Engineer: A loop phenylalanine sits at the heart of this site on Ancylostoma SUMO-conjugating enzyme UBC9. The target sequence is MAGIAAGRLAEERKAWRKDHPFGFIAKPVKNPDGTLNLFNWECAIPGKKDTIWEGGLYKIRMLFKDDFPSTPPKCKFEPPLFHPNVYPSGTVCLSLLDENKDWKPSITIKQLLIGIQDLLNNPNPDDPAQAEAYQIFCQNR

The starting minibinder is NRRRFLKKAVRLQQRLVNSGSLKAVEKAKKELERLIEKVTSDPKERRLLRRFLRAFIRFIRDVIRSR

How do they meet?

Analyst: Binder helices 1 and 3 share that phenylalanine, the target's F82. Helix 1 also lies along target I52, W53 and Y58, and helix 3 against target P80, I136 and F137. All structures and binding effects here come from computation rather than laboratory measurement. Mutations are always in the binder.

Engineer: Does the L48->F, R51->H, R58->Y mutant improve binding?

Analyst: No, the prediction is a regression. F48 trades target Q135 for N140 while keeping I136, and H51 loses arginine's hydrogen bond to Q135. Binder position 58 makes no stable contact either way.

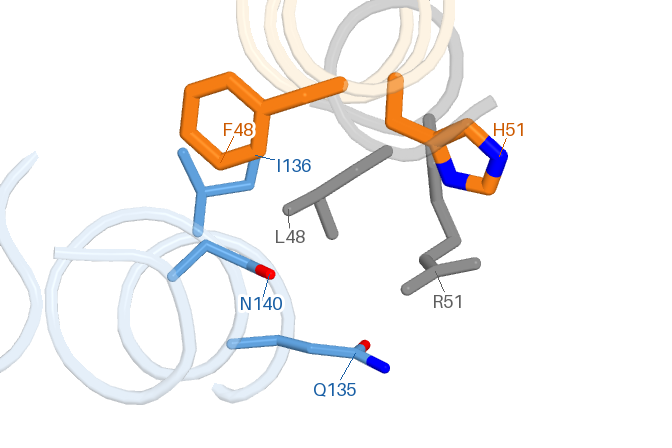
L48->F and R51->H beside target Q135, I136 and N140, with old side chains gray, new ones orange and target residues blue. Throughout, dashed lines are the polar contacts of just the one model drawn; the text counts only contacts that most of the models share.

Engineer: What do R3->M, L48->V and F59->Y do to the interaction?

Analyst: They loosen it greatly in the model. Y59 adds hydrogen bonds to the backbone of target P80 and L81, but M3 loses one to target D50, and the shorter V48 only grazes target I136.

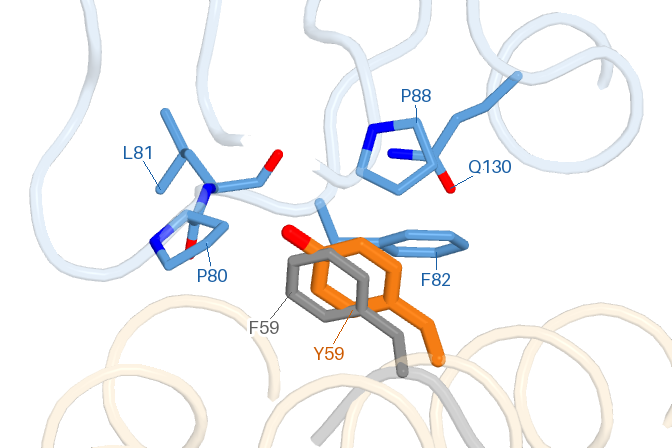
F59->Y with target P80, L81, F82 and Q130.

Engineer: With R2->A, R15->K and F56->M, is binding tightened or loosened?

Analyst: Seemingly neither, as predicted. A2 gives up arginine's contacts with target Q139, N140 and R141, which suggests they are dispensable. M56 still meets target F82, and position 15 stays outside the interface.

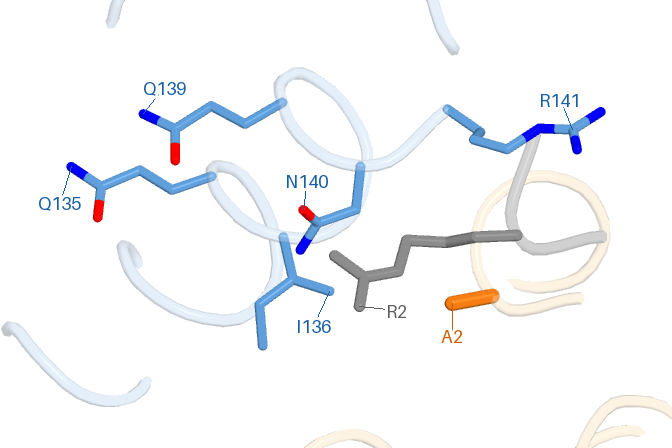
R2->A with target Q139, N140 and R141.

Engineer: Would K7->F, Q14->R and R58->E mature affinity?

Analyst: No, predicted affinity erodes. F7 keeps lysine's contact with target I52, and binder position 58 remains unengaged. R14 still rests on target Y58 but loses glutamine's hydrogen bond to the target L57 backbone, a plausible cost.

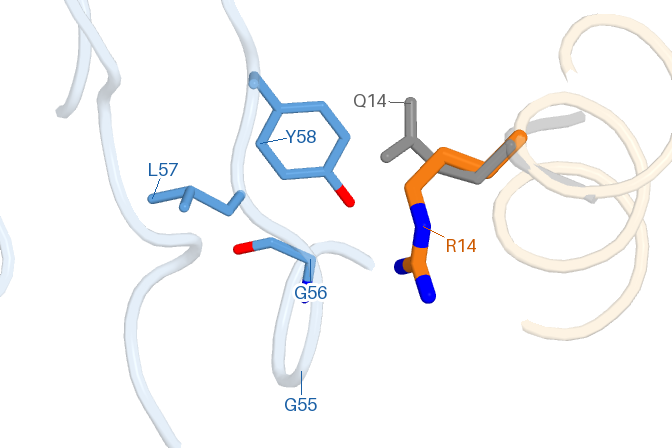
Q14->R with target L57 and Y58.

Engineer: Do V10->I and V17->S represent an improvement?

Analyst: Yes, a predicted improvement, and this becomes the current lead. Isoleucine's extra carbon reaches target Y58 while retaining I52 and W53. S17 keeps target P79, which binder N18 now touches too. Either mutation could be responsible.

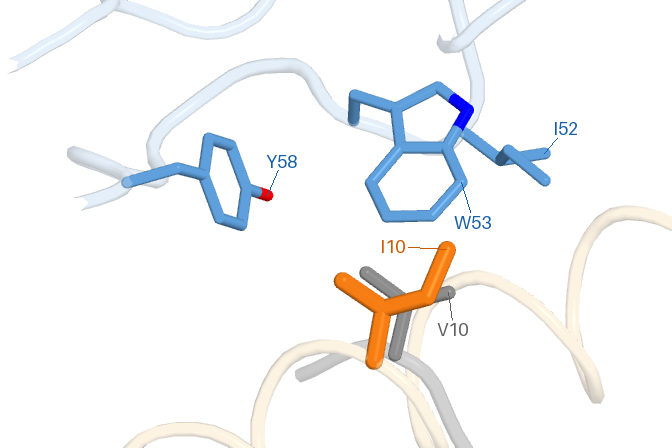
V10->I with target I52, W53 and Y58.

Engineer: On that lead, what is the effect of Q14->V, R51->K and F59->V?

Analyst: The modelled interaction loosens greatly. V14 loses target L57 and Y58. Where the F59 ring spans target P80, L81, F82 and Q130, valine reaches only F82. K51, like the arginine, just brushes target Q135.

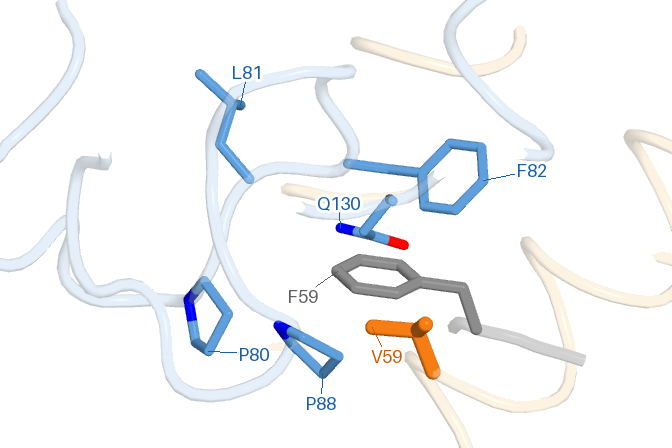
F59->V with target P80, L81, F82 and Q130.

Engineer: Do R2->E, K7->I and V63->P tighten or loosen binding?

Analyst: They loosen it considerably, by the look of the prediction. E2 hydrogen-bonds to target N140 but leaves I136, and I7 keeps target I52. P63 loses target P80, and proline, lacking a backbone NH, may also disturb helix 3.

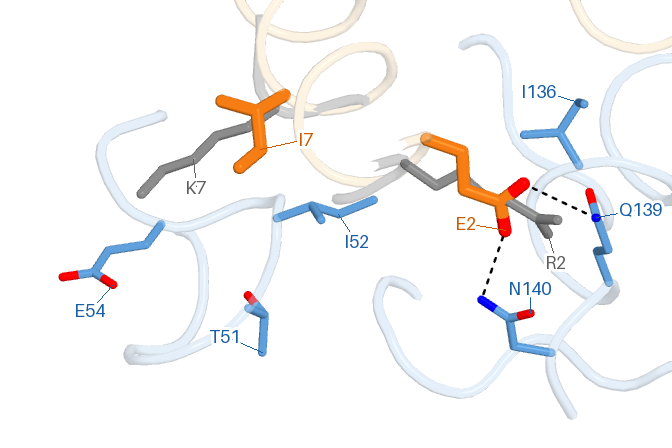
R2->E and K7->I with target I52, I136 and N140.

Engineer: Is S17->L, A55->G, F56->M an affinity-maturing combination?

Analyst: No, computed affinity falls. L17 and M56 keep target P79 and F82 respectively. G55 only skims target E132, where alanine's methyl sits snugly. That loss and glycine's low helix propensity may contribute.

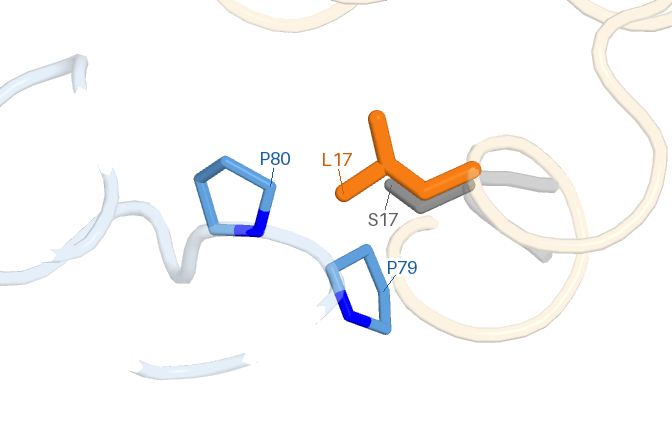
S17->L with target P79 and P80.

Engineer: Does the I10->L, Q13->I mutant bind better?

Analyst: No, a large regression is predicted. L10 exchanges target Y58 for F82 and F137. I13 loses glutamine's packing on target L81 and F82 and its hydrogen bond to the F82 backbone, which a hydrocarbon side chain cannot replace.

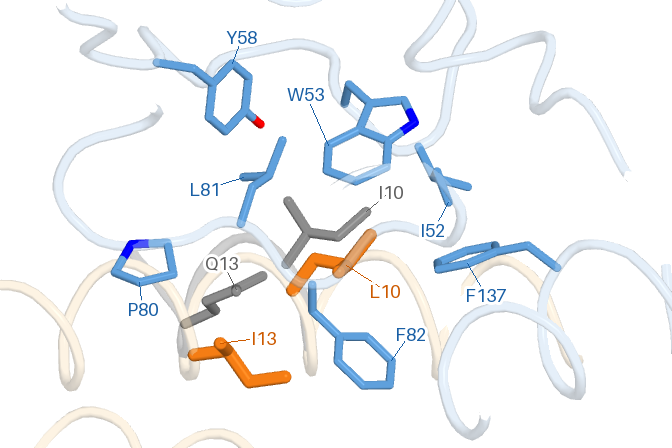
I10->L and Q13->I with target Y58, L81, F82 and F137.

Engineer: How do R3->I, K7->L and F59->V affect the interaction?

Analyst: They loosen it greatly in the prediction, leaving no reliable placement from which to read contacts. The mutations remove an arginine bonded to target D50, a lysine on I52 and the ring over P80 to F82.

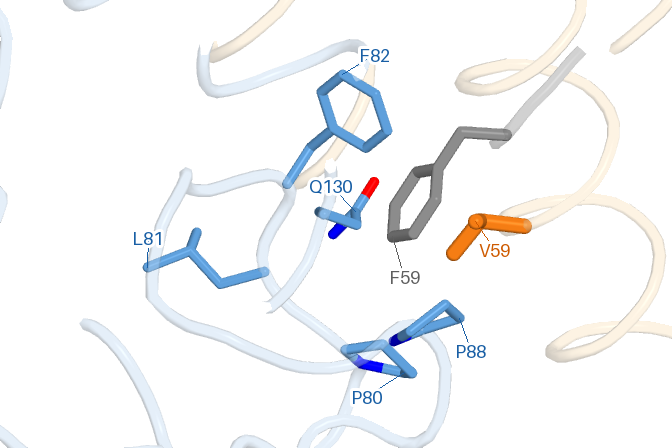
F59->V with target P80, L81 and F82.

Engineer: With Q13->F, F52->L and F56->K, is binding tighter or looser?

Analyst: Much looser, the model suggests, and again the binder's position is uncertain. All three original residues touch target F82, so changing them together plausibly dismantles the enclosure around that ring.

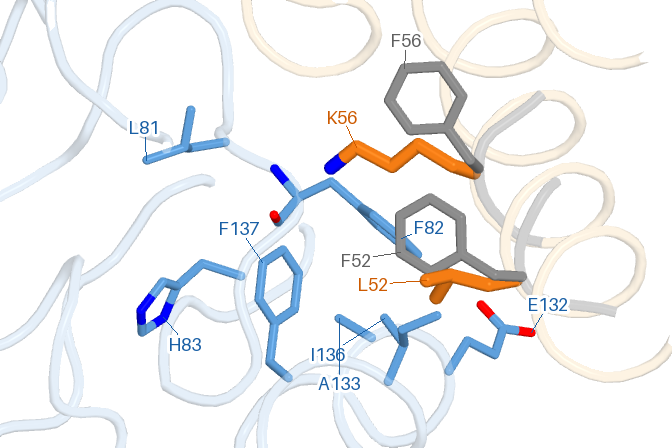
F52->L and F56->K laid onto the earlier design's pose, with target F82, I136 and F137.

Engineer: Would R3->K and I10->V count as affinity maturation?

Analyst: No, predicted affinity stays flat. K3 keeps target I52 but loses D50 and T51. V10 touches the same target residues as isoleucine here, including Y58, so the extra carbon does not appear essential.

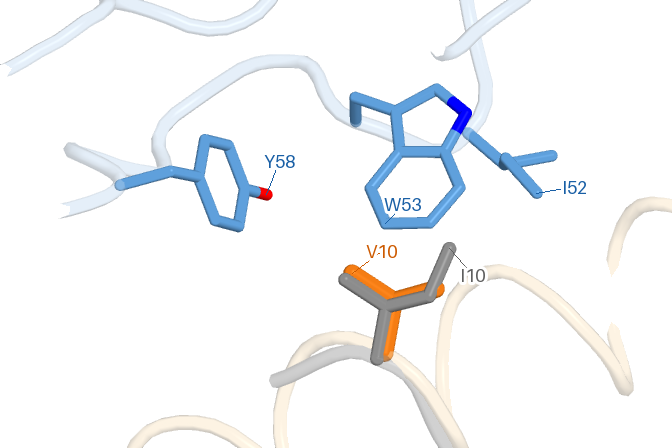
I10->V with target I52, W53 and Y58.

Engineer: Are R2->W, Q14->F and F52->V an improvement?

Analyst: No, they give a large predicted regression. W2 and F14 lie against target N140 and L57 respectively, without the former backbone hydrogen bonds. Binder V52 keeps target I136 but loses F82 and F137, probably leaving that hydrophobic patch underfilled.

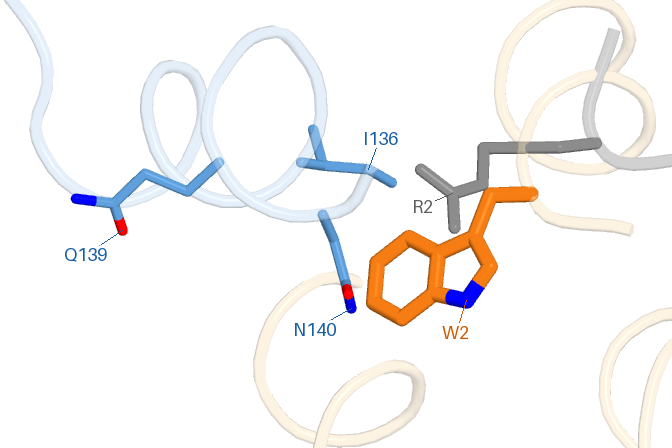
R2->W with target I136 and N140.

Engineer: What happens to the interaction with N18->L, F52->Y and F59->Y?

Analyst: It is predicted to loosen greatly. L18 scarcely reaches target P79. Binder Y52 keeps phenylalanine's partners, and Y59 loses target Q130 but adds backbone hydrogen bonds to P80, L81 and F82. These contacts hardly explain so large a drop, though burying a hydroxyl at binder position 52 could be costly.

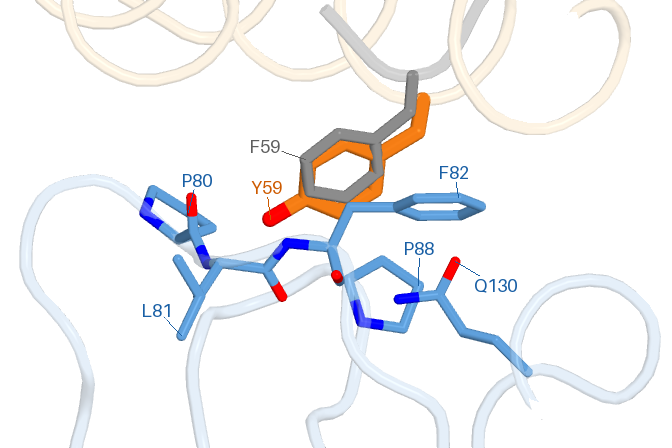
F59->Y with target P80, L81, F82 and Q130.

Engineer: Which way do R2->M, Q13->G and F59->W move binding?

Analyst: Toward looser, going by the prediction. M2 touches target N140 without a hydrogen bond, G13 loses all of glutamine's contacts, and W59 covers target P80 to F82 but misses Q130.

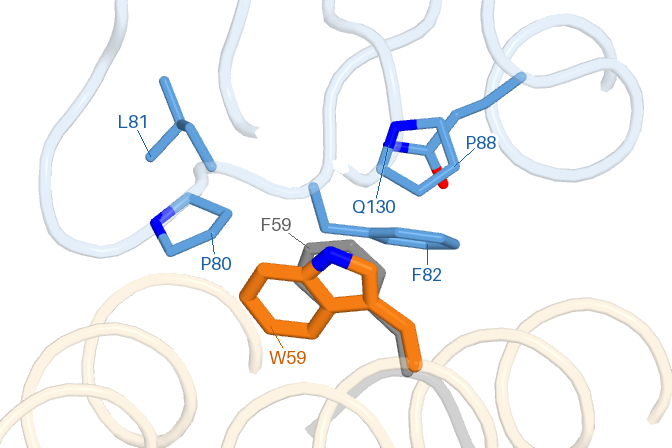
F59->W with target P80, L81, F82 and Q130.

Engineer: Would R3->M and F59->R mature affinity?

Analyst: No, expected affinity erodes sharply. M3 again loses the bond to target D50. R59 keeps target F82 and reaches P88, but abandons P80, L81 and Q130. A long, charged chain may suit this loop less well than a ring.

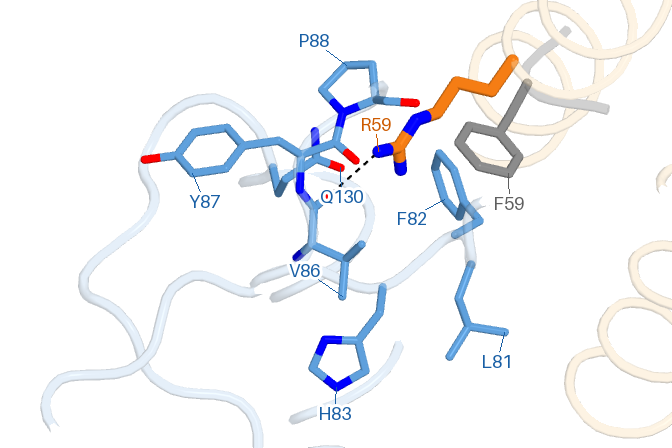
F59->R with target L81, F82, P88 and Q130.

Engineer: Does the K7->R, S19->K, F59->H mutant improve binding?

Analyst: Yes, in the prediction, and it is now the current lead. R7 keeps target I52 and adds a hydrogen bond to the T51 backbone, while K19 makes no lasting contact. H59 gives up target L81 and Q130 but retains P80 and F82 and bonds to the P80 backbone. Tyrosine makes that bond too, so histidine's compactness may matter, although no mutant isolates it.

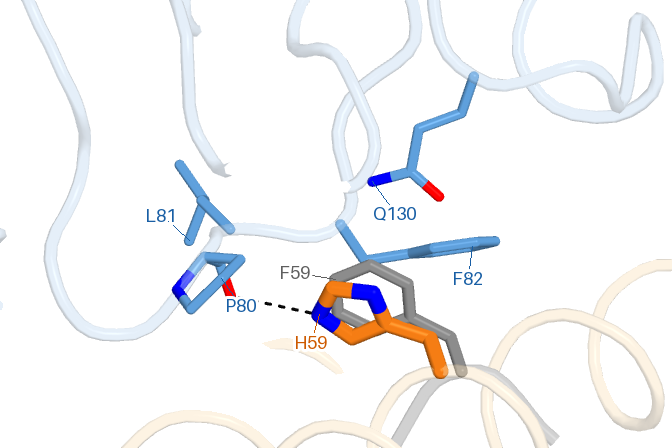
F59->H with target P80, L81, F82 and Q130.

Engineer: From there, what do R2->T, L6->A and K38->E do to the interaction?

Analyst: They tighten it in the model, and all three are kept. T2 hydrogen-bonds to target N140, replacing arginine's bond to the F137 backbone. A6 meets target F137 and N140, whereas leucine meets I52. Binder R3 gains a backbone bond to N140, and binder I10 and F52 gain F137, suggesting that smaller side chains let helix 1 settle closer. E38 is away from the interface.

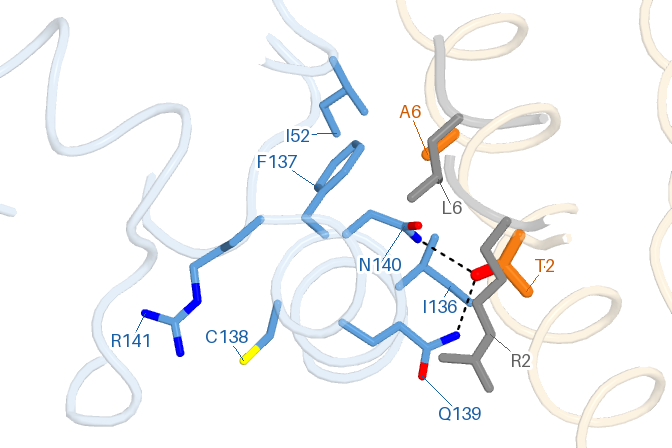
R2->T and L6->A with target I52, F137 and N140.

Engineer: Which design is best overall?

Analyst: That one, with a confidently modelled interface and far better predicted binding than the start. It carries R2->T, L6->A, K7->R, V10->I, V17->S, S19->K, K38->E and F59->H. Its sequence is NTRRFARKAIRLQQRLSNKGSLKAVEKAKKELERLIEEVTSDPKERRLLRRFLRAFIRHIRDVIRSR

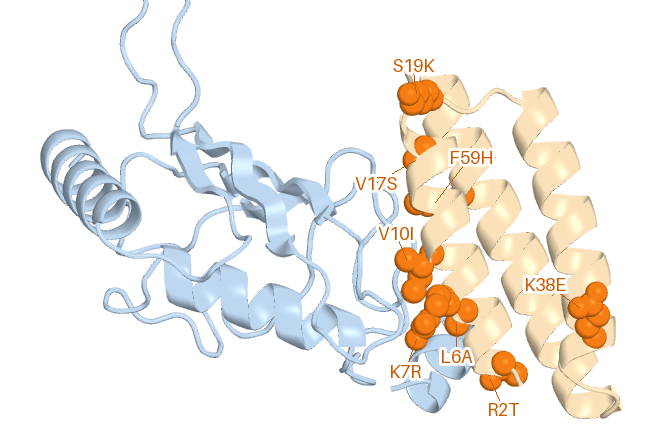
The final complex, with the target pale blue, the binder pale orange and side chains that differ from the start as orange spheres.

Engineer: What does this target want from a binder?

Analyst: The predictions favor a hydrophobic core edged with hydrogen bonds to the target's backbone. Binder F52 spans target F82, I136 and F137, supported by L48, A55 and either phenylalanine or methionine at 56. Isoleucine or valine at binder position 10 covers target I52, W53 and Y58. Binder Q13 and Q14 bond to target F82 and L57, and a compact ring at 59, histidine in the best design, sits against target P80. Small residues at binder positions 2 and 6 appear to suit the region around target N140.

They disfavor replacing either glutamine or binder F52, putting valine, arginine or a larger ring at 59, and introducing glycine or proline into helix 3. Since these mutations all come in combinations, each preference remains an inference.